Design review of an antibody Fv against a Eubacteriales sporulation protein

The site on this sporulation protein from Eubacteriales poses a problem of mixed chemistry. Its strands and adjoining loops set positive and negative charges among glutamines, aromatic rings and a few aliphatic side chains, so a binder has to cover nonpolar surface while compensating the polar groups it takes out of water. All structures and binding effects described here are predicted by computation, and none is measured in a laboratory.

Target sequence: MEFAEIPKDVLPGLSVLTVTGNVELTLENYRGILEYTGELVRVQVKGGQLKVTGEHLMISYYTNDEMKMTGWIRDIEYHCSE

Starting Fv: VH: QVQLQESGPGLVKPSETLSLTCTVSGFPDSLDFWHWVRQAPGKGLEWLGVIPEVDGPDYNTPFTSRLTISVDTSKNQFSLKLSSVTAADTAVYYCARYGSMNKFHWGQGTLVTVSS VL: EIVLTQSPDFQSVTPKEKVTITCRASQSIIDERHWYQQKPDQSPKLLIKHKNELQSGIPSRFSGSGSGTDFTLTINSLEAEDAATYYCQQVLLAERTFGQGTKLEIK

The two are predicted to dock like this:
Amino acid sequence: MEFAEIPKDVLPGLSVLTVTGNVELTLENYRGILEYTGELVRVQVKGGQLKVTGEHLMISYYTNDEMKMTGWIRDIEYHCSE
Amino acid sequence: QVQLQESGPGLVKPSETLSLTCTVSGFPDSLDFWHWVRQAPGKGLEWLGVIPEVDGPDYNTPFTSRLTISVDTSKNQFSLKLSSVTAADTAVYYCARYGSMNKFHWGQGTLVTVSS
Amino acid sequence: EIVLTQSPDFQSVTPKEKVTITCRASQSIIDERHWYQQKPDQSPKLLIKHKNELQSGIPSRFSGSGSGTDFTLTINSLEAEDAATYYCQQVLLAERTFGQGTKLEIK
Repeated sequence: MEFAEIPKDVLPGLSVLTVTGNVELTLENYRGILEYTGELVRVQVKGGQLKVTGEHLMISYYTNDEMKMTGWIRDIEYHCSE
Repeated sequence: QVQLQESGPGLVKPSETLSLTCTVSGFPDSLDFWHWVRQAPGKGLEWLGVIPEVDGPDYNTPFTSRLTISVDTSKNQFSLKLSSVTAADTAVYYCARYGSMNKFHWGQGTLVTVSS
Repeated sequence: EIVLTQSPDFQSVTPKEKVTITCRASQSIIDERHWYQQKPDQSPKLLIKHKNELQSGIPSRFSGSGSGTDFTLTINSLEAEDAATYYCQQVLLAERTFGQGTKLEIK
């Protein structure tokens, strides 16, 4: 049995954000969730942060690789240092 | 209310490994970030590293070869190991927690002296 | 790595005066910094998150301003108990590095 044949450097720590309308968001390859309220979700990613504001925001699930949130999304800001 | 307490030996010999544990009590939020910060006598705050809940640790660059941070959620503890210490590693060591409610908690700090 | 440089390193101040402390980041961190106050033999105390989110129990004489690479902590009417060392911290990246500190003493 071989392990590590799908190297992480195919995805070099970059996040993948998928947004469905204004009601659903998934994020892959995140570093952790910094803030979580019904009005604000702030997520640490490599090279910056994702900031989501809205109403009735809820993290439906999270794993080591992926998170999903739902609610009424008003703003999505991707803050990068460069 | 969340409380953090550092514990470990106050004296460590040069070239050995400094080992500290931070014990967390109260009702911590899930989705936590666990930090270690130190302060040499008369000097400023130095961020050492963090271990996020869903990802591996991240270390301040000068420490990447010597520092290990780990967490044991079943015991509400997280730890620091710093190998190959010298007198320059003498400092007050703080553990700190950053929770999902955007609240930040510091431990009281523990002095570790590196001396022969 | 983002390096934070504070100014001044030390300032002797008079009560009731306005005091400003600056922090410069080596690259843009937008609004993502924290300010801490530390008194001797105490743990650091968080004053302000991000741009100007004043923490509970912190007097309104404290405020934060600036964006990008240049940030200011302002104490509008200094009180004697404000004598302490102040630190900025970048919180955009997971590497939560600090500035070198600014010590305020009462004249």

Numbering runs sequentially along each chain and follows no antibody scheme. Binder residues are marked VH or VL, and each round is compared with the baseline, the best design up to that point.

1. If VH p.Asp58Gly is introduced into the binder, binding to the target is predicted to weaken. In the starting design, this CDR-H2 aspartate forms a salt bridge with target Arg31. Glycine removes the charge and makes the backbone more flexible, and either could be costly. The variant cannot be placed reliably on the target, so its contacts offer no test of these explanations. The starting design remains the baseline.

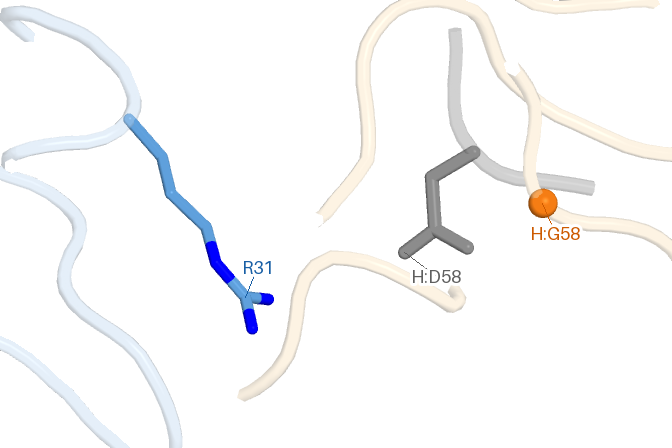
VH p.Asp58Gly beside target Arg31, with the old side chain in gray, the new residue in orange and the target in blue. In every panel, a dashed line is a polar contact in that particular model; the text goes by what most predictions agree on, which may be fewer bonds.

2. In this model, VL p.Ile30Tyr appears to leave the binder far better at binding the target. The CDR-L1 isoleucine rests against target His79, whereas tyrosine covers both His79 and Cys80 and hydrogen-bonds to the Cys80 backbone. Nearby, VL Gln27 gains a hydrogen bond to the backbone of target Glu82, and VL Glu32 gains one to target His79. Packing against target Gln49 passes from VL Leu92 to VL Glu32. A broad ring with a polar tip plausibly suits this stretch, where a histidine lies beside accessible backbone. The variant becomes the baseline.

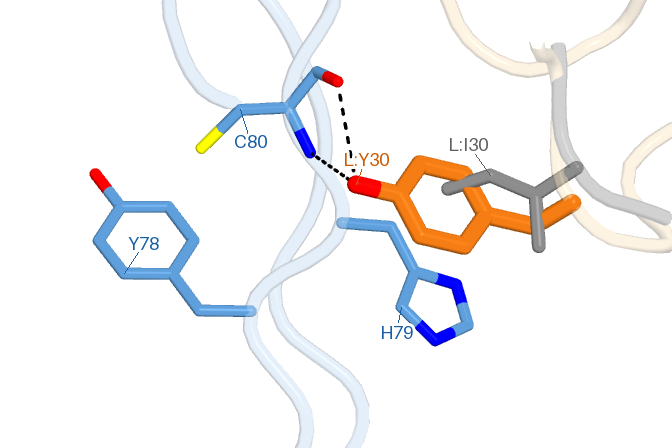
VL p.Ile30Tyr with target Tyr78, His79 and Cys80.

3. Once VL p.Ala94Gly is introduced, the Fv is expected to become a weaker binder. This CDR-L3 alanine sits against target Gln44, which glycine only grazes. VH Asp55 picks up packing with target Arg31, apparently too little to compensate. The alanine methyl may matter both for filling a small space and for restraining the loop. The baseline keeps alanine.

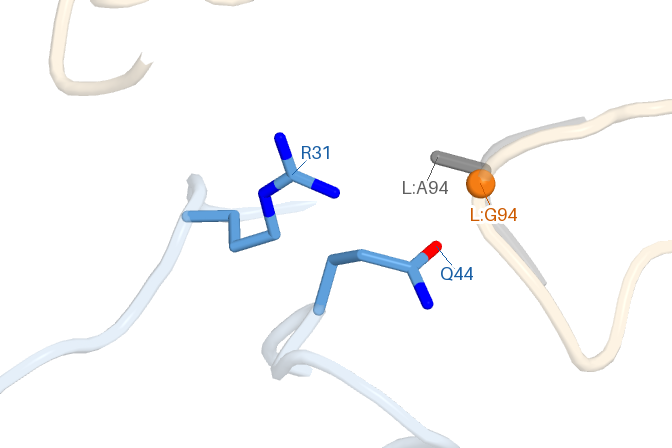
VL p.Ala94Gly with target Arg31 and Gln44.

4. Per the model, VL p.Tyr30Ser probably impairs recognition of the target. Serine hardly reaches target His79 and loses both the packing and the hydrogen bond at target Cys80. The contacts that VL Gln27 and VL Glu32 gain in round 2 disappear too, while VL Leu92 settles back against target Gln49. A hydroxyl on a short side chain seems unable to stand in for one carried on a ring, and tyrosine stays.

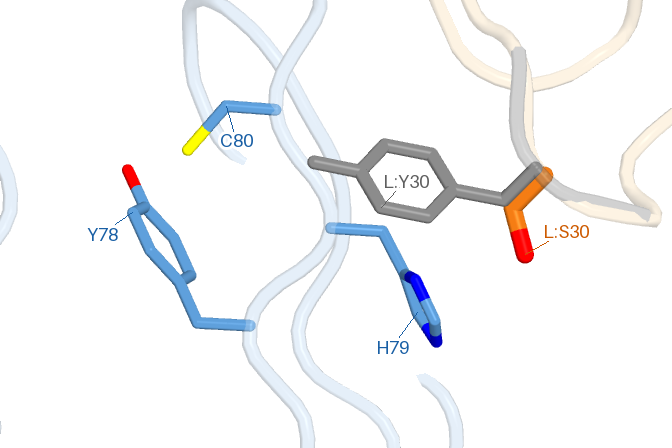
VL p.Tyr30Ser with target Tyr78, His79 and Cys80.

5. Predicted binding strength for the VL p.Leu93Ser variant seems far lower than for the baseline. The CDR-L3 leucine lies across target Gly47 and Ser81, while serine merely brushes target Gln44 and Ser81. VL Leu92 trades packing at target Gly48 for Gln49, VL Glu32 loses its own packing at Gln49, and VH Asn102 loses a main-chain hydrogen bond with target Leu34. A new salt bridge from VL Lys49 to target Glu35 does not rescue the variant. Since target Gly47 and Ser81 have little bulk, the binder probably has to supply it. Leucine is retained.

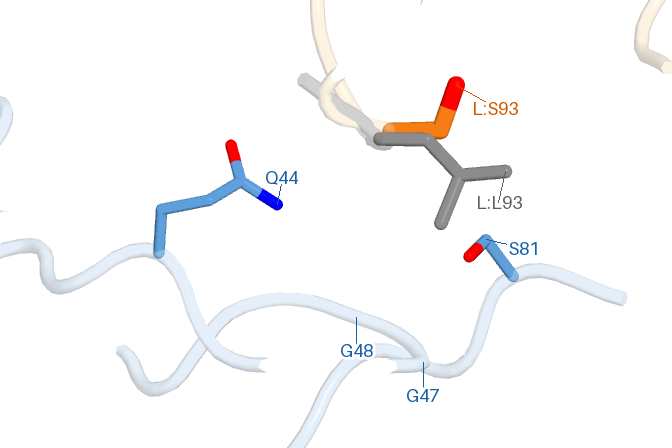
VL p.Leu93Ser with target Gln44, Gly47, Gly48 and Ser81.

6. The VL p.Leu92Phe variant probably binds the target far worse, as modelled. This CDR-L3 leucine fits against target Gly48, His79 and Ser81, and its backbone hydrogen-bonds to target Gln44 and Gln49. Phenylalanine engages only Gln49, through packing and the backbone bond. The whole Fv shifts, with VH Phe33 leaving target Arg31, Gly32 and Gln44 for Ile33, VH Leu31 meeting target Tyr36, and VH Val54 meeting target Tyr62. The likely reading is that a larger, rigid ring does not fit the space leucine occupies. The baseline is unchanged.

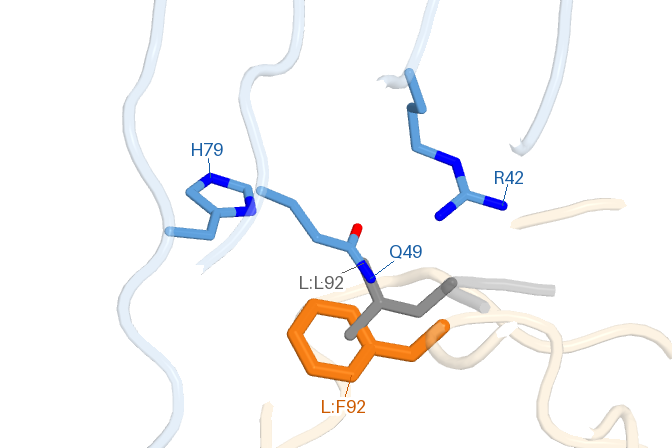
VL p.Leu92Phe with target Arg42, Gln49 and His79, the old binder overlaid on the new pose.

7. If VL p.Leu92Gly is introduced, binding is predicted to weaken sharply. Glycine preserves the backbone hydrogen bond to target Gln49 but gives up the one to Gln44, along with all of the leucine's packing. VL Gln27 also stops resting against target Glu82, and VL His50 loses a hydrogen bond to target Arg42. Together with round 6, this suggests that emptying the space is no more acceptable than overfilling it. Leucine stays.

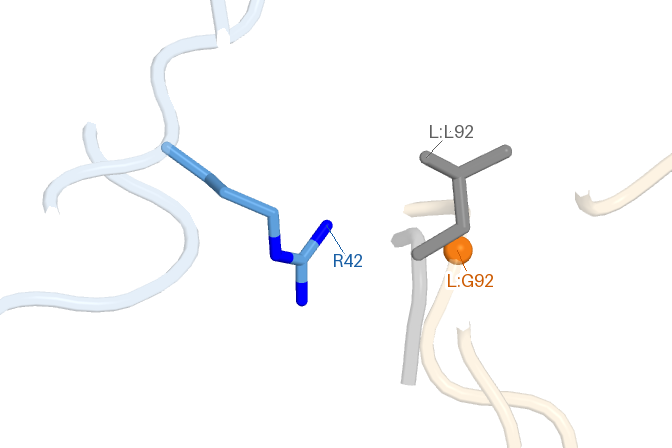
VL p.Leu92Gly with target Arg42, the old binder overlaid on the new pose.

8. In this model, VL p.Glu32Asp appears to make the Fv better at binding the target. The shorter CDR-L1 side chain retains the salt bridge with target Arg42 and the hydrogen bond to target His79, and sheds the packing against target Gln49. No new contact accounts for the gain. One possibility is that aspartate, with fewer rotatable bonds, gives up less freedom to hold the same polar partners. The mutation joins VL Tyr30 in the baseline.

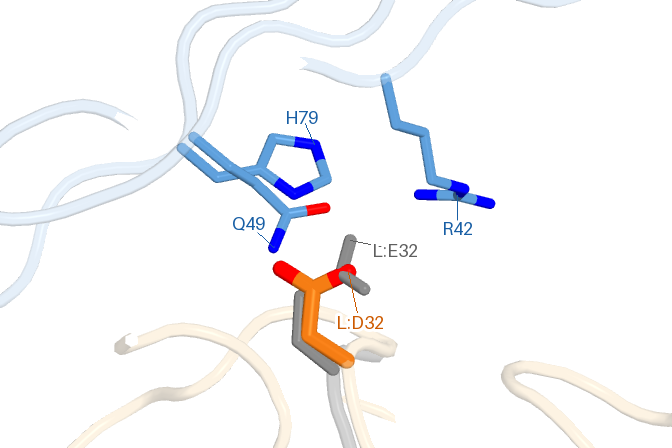
VL p.Glu32Asp with target Arg42, Gln49 and His79.

9. Once VL p.Leu93Ser is introduced into this updated baseline, the Fv is predicted to become a weaker binder. As in round 5, close contact with target Gly47 and Ser81 gives way to a glancing approach to Gln44 and Ser81. This time VL Gln27 lets go of target Glu82 and bonds to the Ser81 backbone, and the backbone of VH Gly56 loses its hydrogen bond to target Arg31. The penalty is smaller here, but its recurrence supports a need for leucine's nonpolar bulk. The mutation is not carried forward.

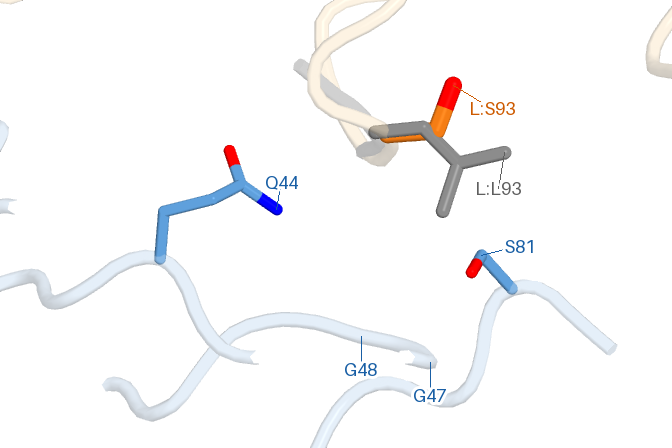
VL p.Leu93Ser with target Gln44, Gly47, Gly48 and Ser81.

10. Per the model, VL p.His50Glu probably impairs recognition severely. The CDR-L2 histidine leans on target Arg42. Glutamate forms salt bridges with target Arg42 and Lys51 and touches Leu40, but it also brings a negative charge close to target Glu35, which already has VL Glu53 nearby. The Fv moves, and VH Leu31 and VH Phe33 exchange contacts at target Tyr30, Arg31 and Gly32 for ones at Tyr36 and Ile33. Repulsion and the displaced VH contacts may together outweigh the new ion pairs. Histidine is retained.

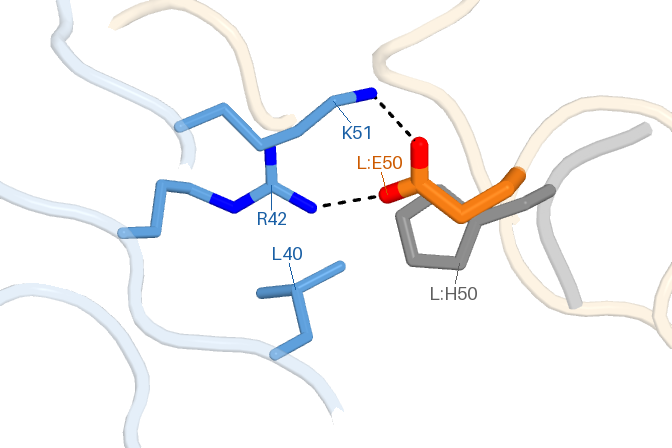
VL p.His50Glu with target Leu40, Arg42 and Lys51, the old binder overlaid on the new pose.

11. Computed binding strength for the VL p.Tyr30Gln variant seems far lower than for the baseline. Glutamine still meets target His79 and hydrogen-bonds to the Cys80 backbone, but the packing against Cys80 goes, as does the bond from VL Gln27 to the backbone of target Glu82. Reaching the Cys80 backbone thus looks insufficient, and the aromatic ring is what isoleucine, serine and glutamine all lack. The contacts do not explain why glutamine costs more than serine does against the earlier baseline. Tyrosine stays.

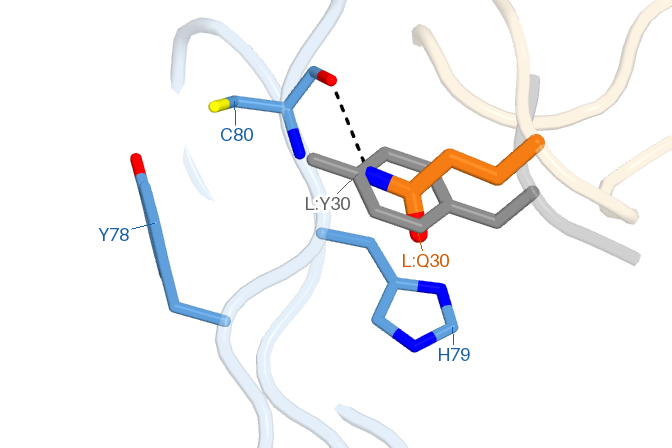
VL p.Tyr30Gln with target Tyr78, His79 and Cys80.

12. The VL p.Leu92Gln variant probably binds far worse, according to the prediction. Leucine's fit against target Gly48, His79 and Ser81 cannot be compared with new contacts, because no dependable bound arrangement emerges. Glutamine is close to leucine in size, so the result hints that this position needs nonpolar character as well as a suitable volume. The baseline stands.

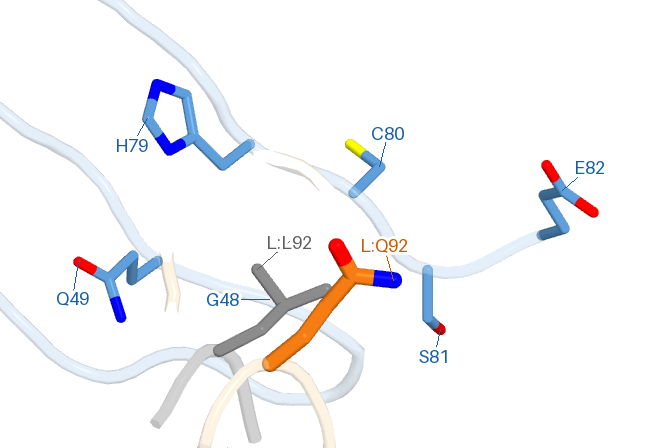
VL p.Leu92Gln overlaid on the earlier design's pose, with target Gly48, Gln49 and His79 through Glu82.

13. If VL p.Arg96Asn is introduced, binding is expected to stay about the same. The CDR-L3 arginine hydrogen-bonds to target Gln44, while the shorter asparagine finds no lasting partner, and VL Leu92 slips off target Gly48. The arginine's bond may do little more than repay the cost of taking a charged group out of water. With no clear gain, the baseline keeps arginine.

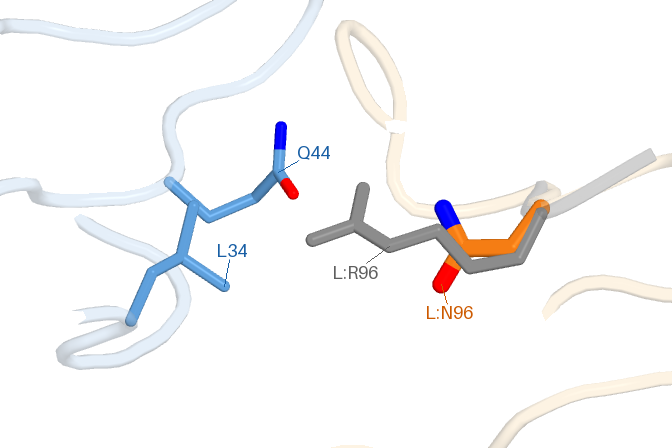
VL p.Arg96Asn with target Leu34 and Gln44.

14. In this model, VH p.Asp29Trp appears to leave the binder no better or worse at binding the target. The CDR-H1 aspartate hydrogen-bonds to target Tyr62 through its backbone, and tryptophan makes no consistent contact with the target. Tolerance of so large a change in size and charge suggests a peripheral position that contributes little. Aspartate remains in the baseline.

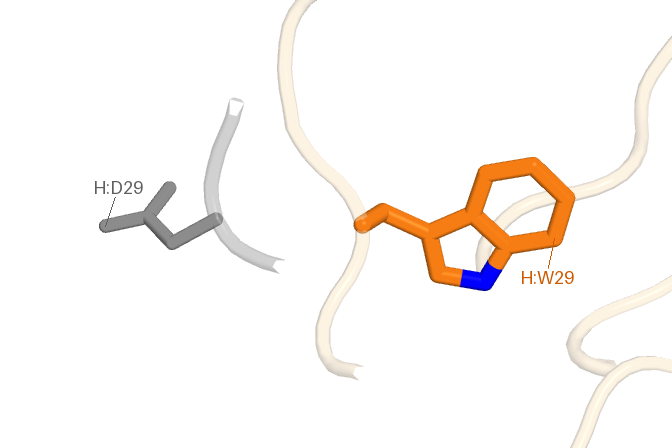
VH p.Asp29Trp, the old binder overlaid on the new pose, with no target residue near enough to draw.

15. Once VH p.Asp58Asn is introduced, the Fv is predicted to become a much weaker binder. Asparagine has nearly the shape of aspartate but no charge, and the salt bridge with target Arg31 gives way to a faint contact with target Gln44. The Fv shifts, taking VH Phe33 from target Arg31 and Gly32 to Ile33 and Glu35, and VH Leu31 from target Tyr30 to Tyr36. With round 1, this points to the negative charge as an anchor for VH, though it leaves unexplained why the penalty here is larger. Aspartate is retained.

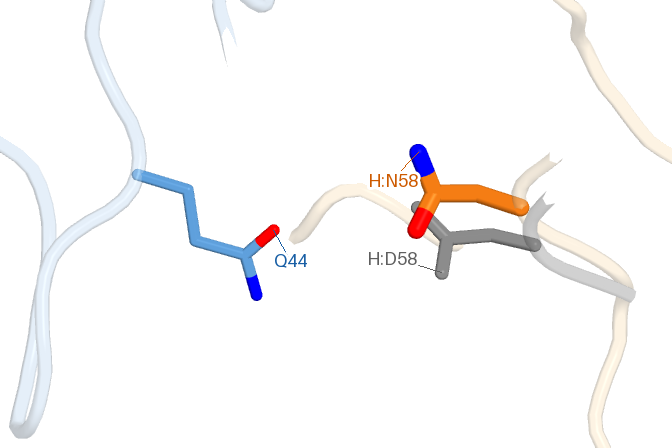
VH p.Asp58Asn with target Gln44, the old binder overlaid on the new pose.

The best design overall is VL p.Ile30Tyr + p.Glu32Asp, with VH unchanged. It is predicted to bind far better than the starting Fv, and its interface is modelled with confidence.

Final Fv: VH: QVQLQESGPGLVKPSETLSLTCTVSGFPDSLDFWHWVRQAPGKGLEWLGVIPEVDGPDYNTPFTSRLTISVDTSKNQFSLKLSSVTAADTAVYYCARYGSMNKFHWGQGTLVTVSS VL: EIVLTQSPDFQSVTPKEKVTITCRASQSIYDDRHWYQQKPDQSPKLLIKHKNELQSGIPSRFSGSGSGTDFTLTINSLEAEDAATYYCQQVLLAERTFGQGTKLEIK

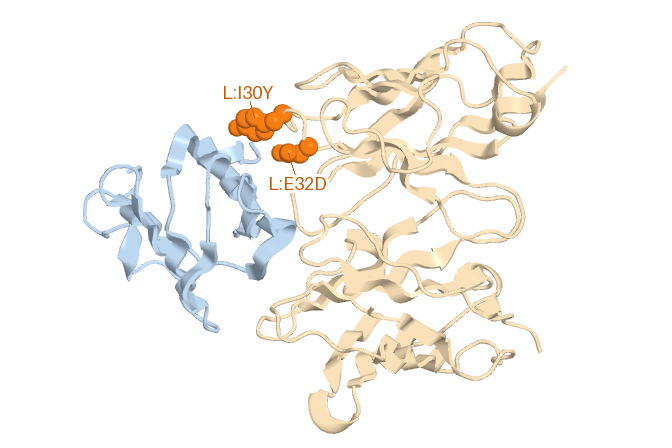
The whole final complex, with the target in pale blue, the binder in pale orange and the side chains of VL p.Ile30Tyr + p.Glu32Asp as orange spheres.

The predictions favor a binder that fits closely around the target's His79 to Glu82 segment and the neighboring Gly47 to Gln49. They prefer tyrosine at VL 30, apparently for a ring that covers target His79 and Cys80 together with a hydroxyl that reaches the backbone. In CDR-L3 they prefer leucine at VL 92 and VL 93, and alanine over glycine at VL 94. They also favor aspartates opposite the target's arginines, with VH Asp58 facing Arg31 and VL Asp32, in preference to glutamate, facing Arg42.

VH Leu31, Phe33, Tyr98 and Asn102 cover much of the target's Tyr30 to Glu35 stretch in the model, but their side-chain preferences are untested. VH 29 and VL 96 each tolerate the one substitution tried. The predictions argue against neutralizing VH 58, giving up the ring at VL 30, trading leucine for a small polar residue at VL 93, or making VL 92 aromatic, polar or glycine. They also disfavor glutamate at VL 50, near target Glu35, despite the salt bridges it offers.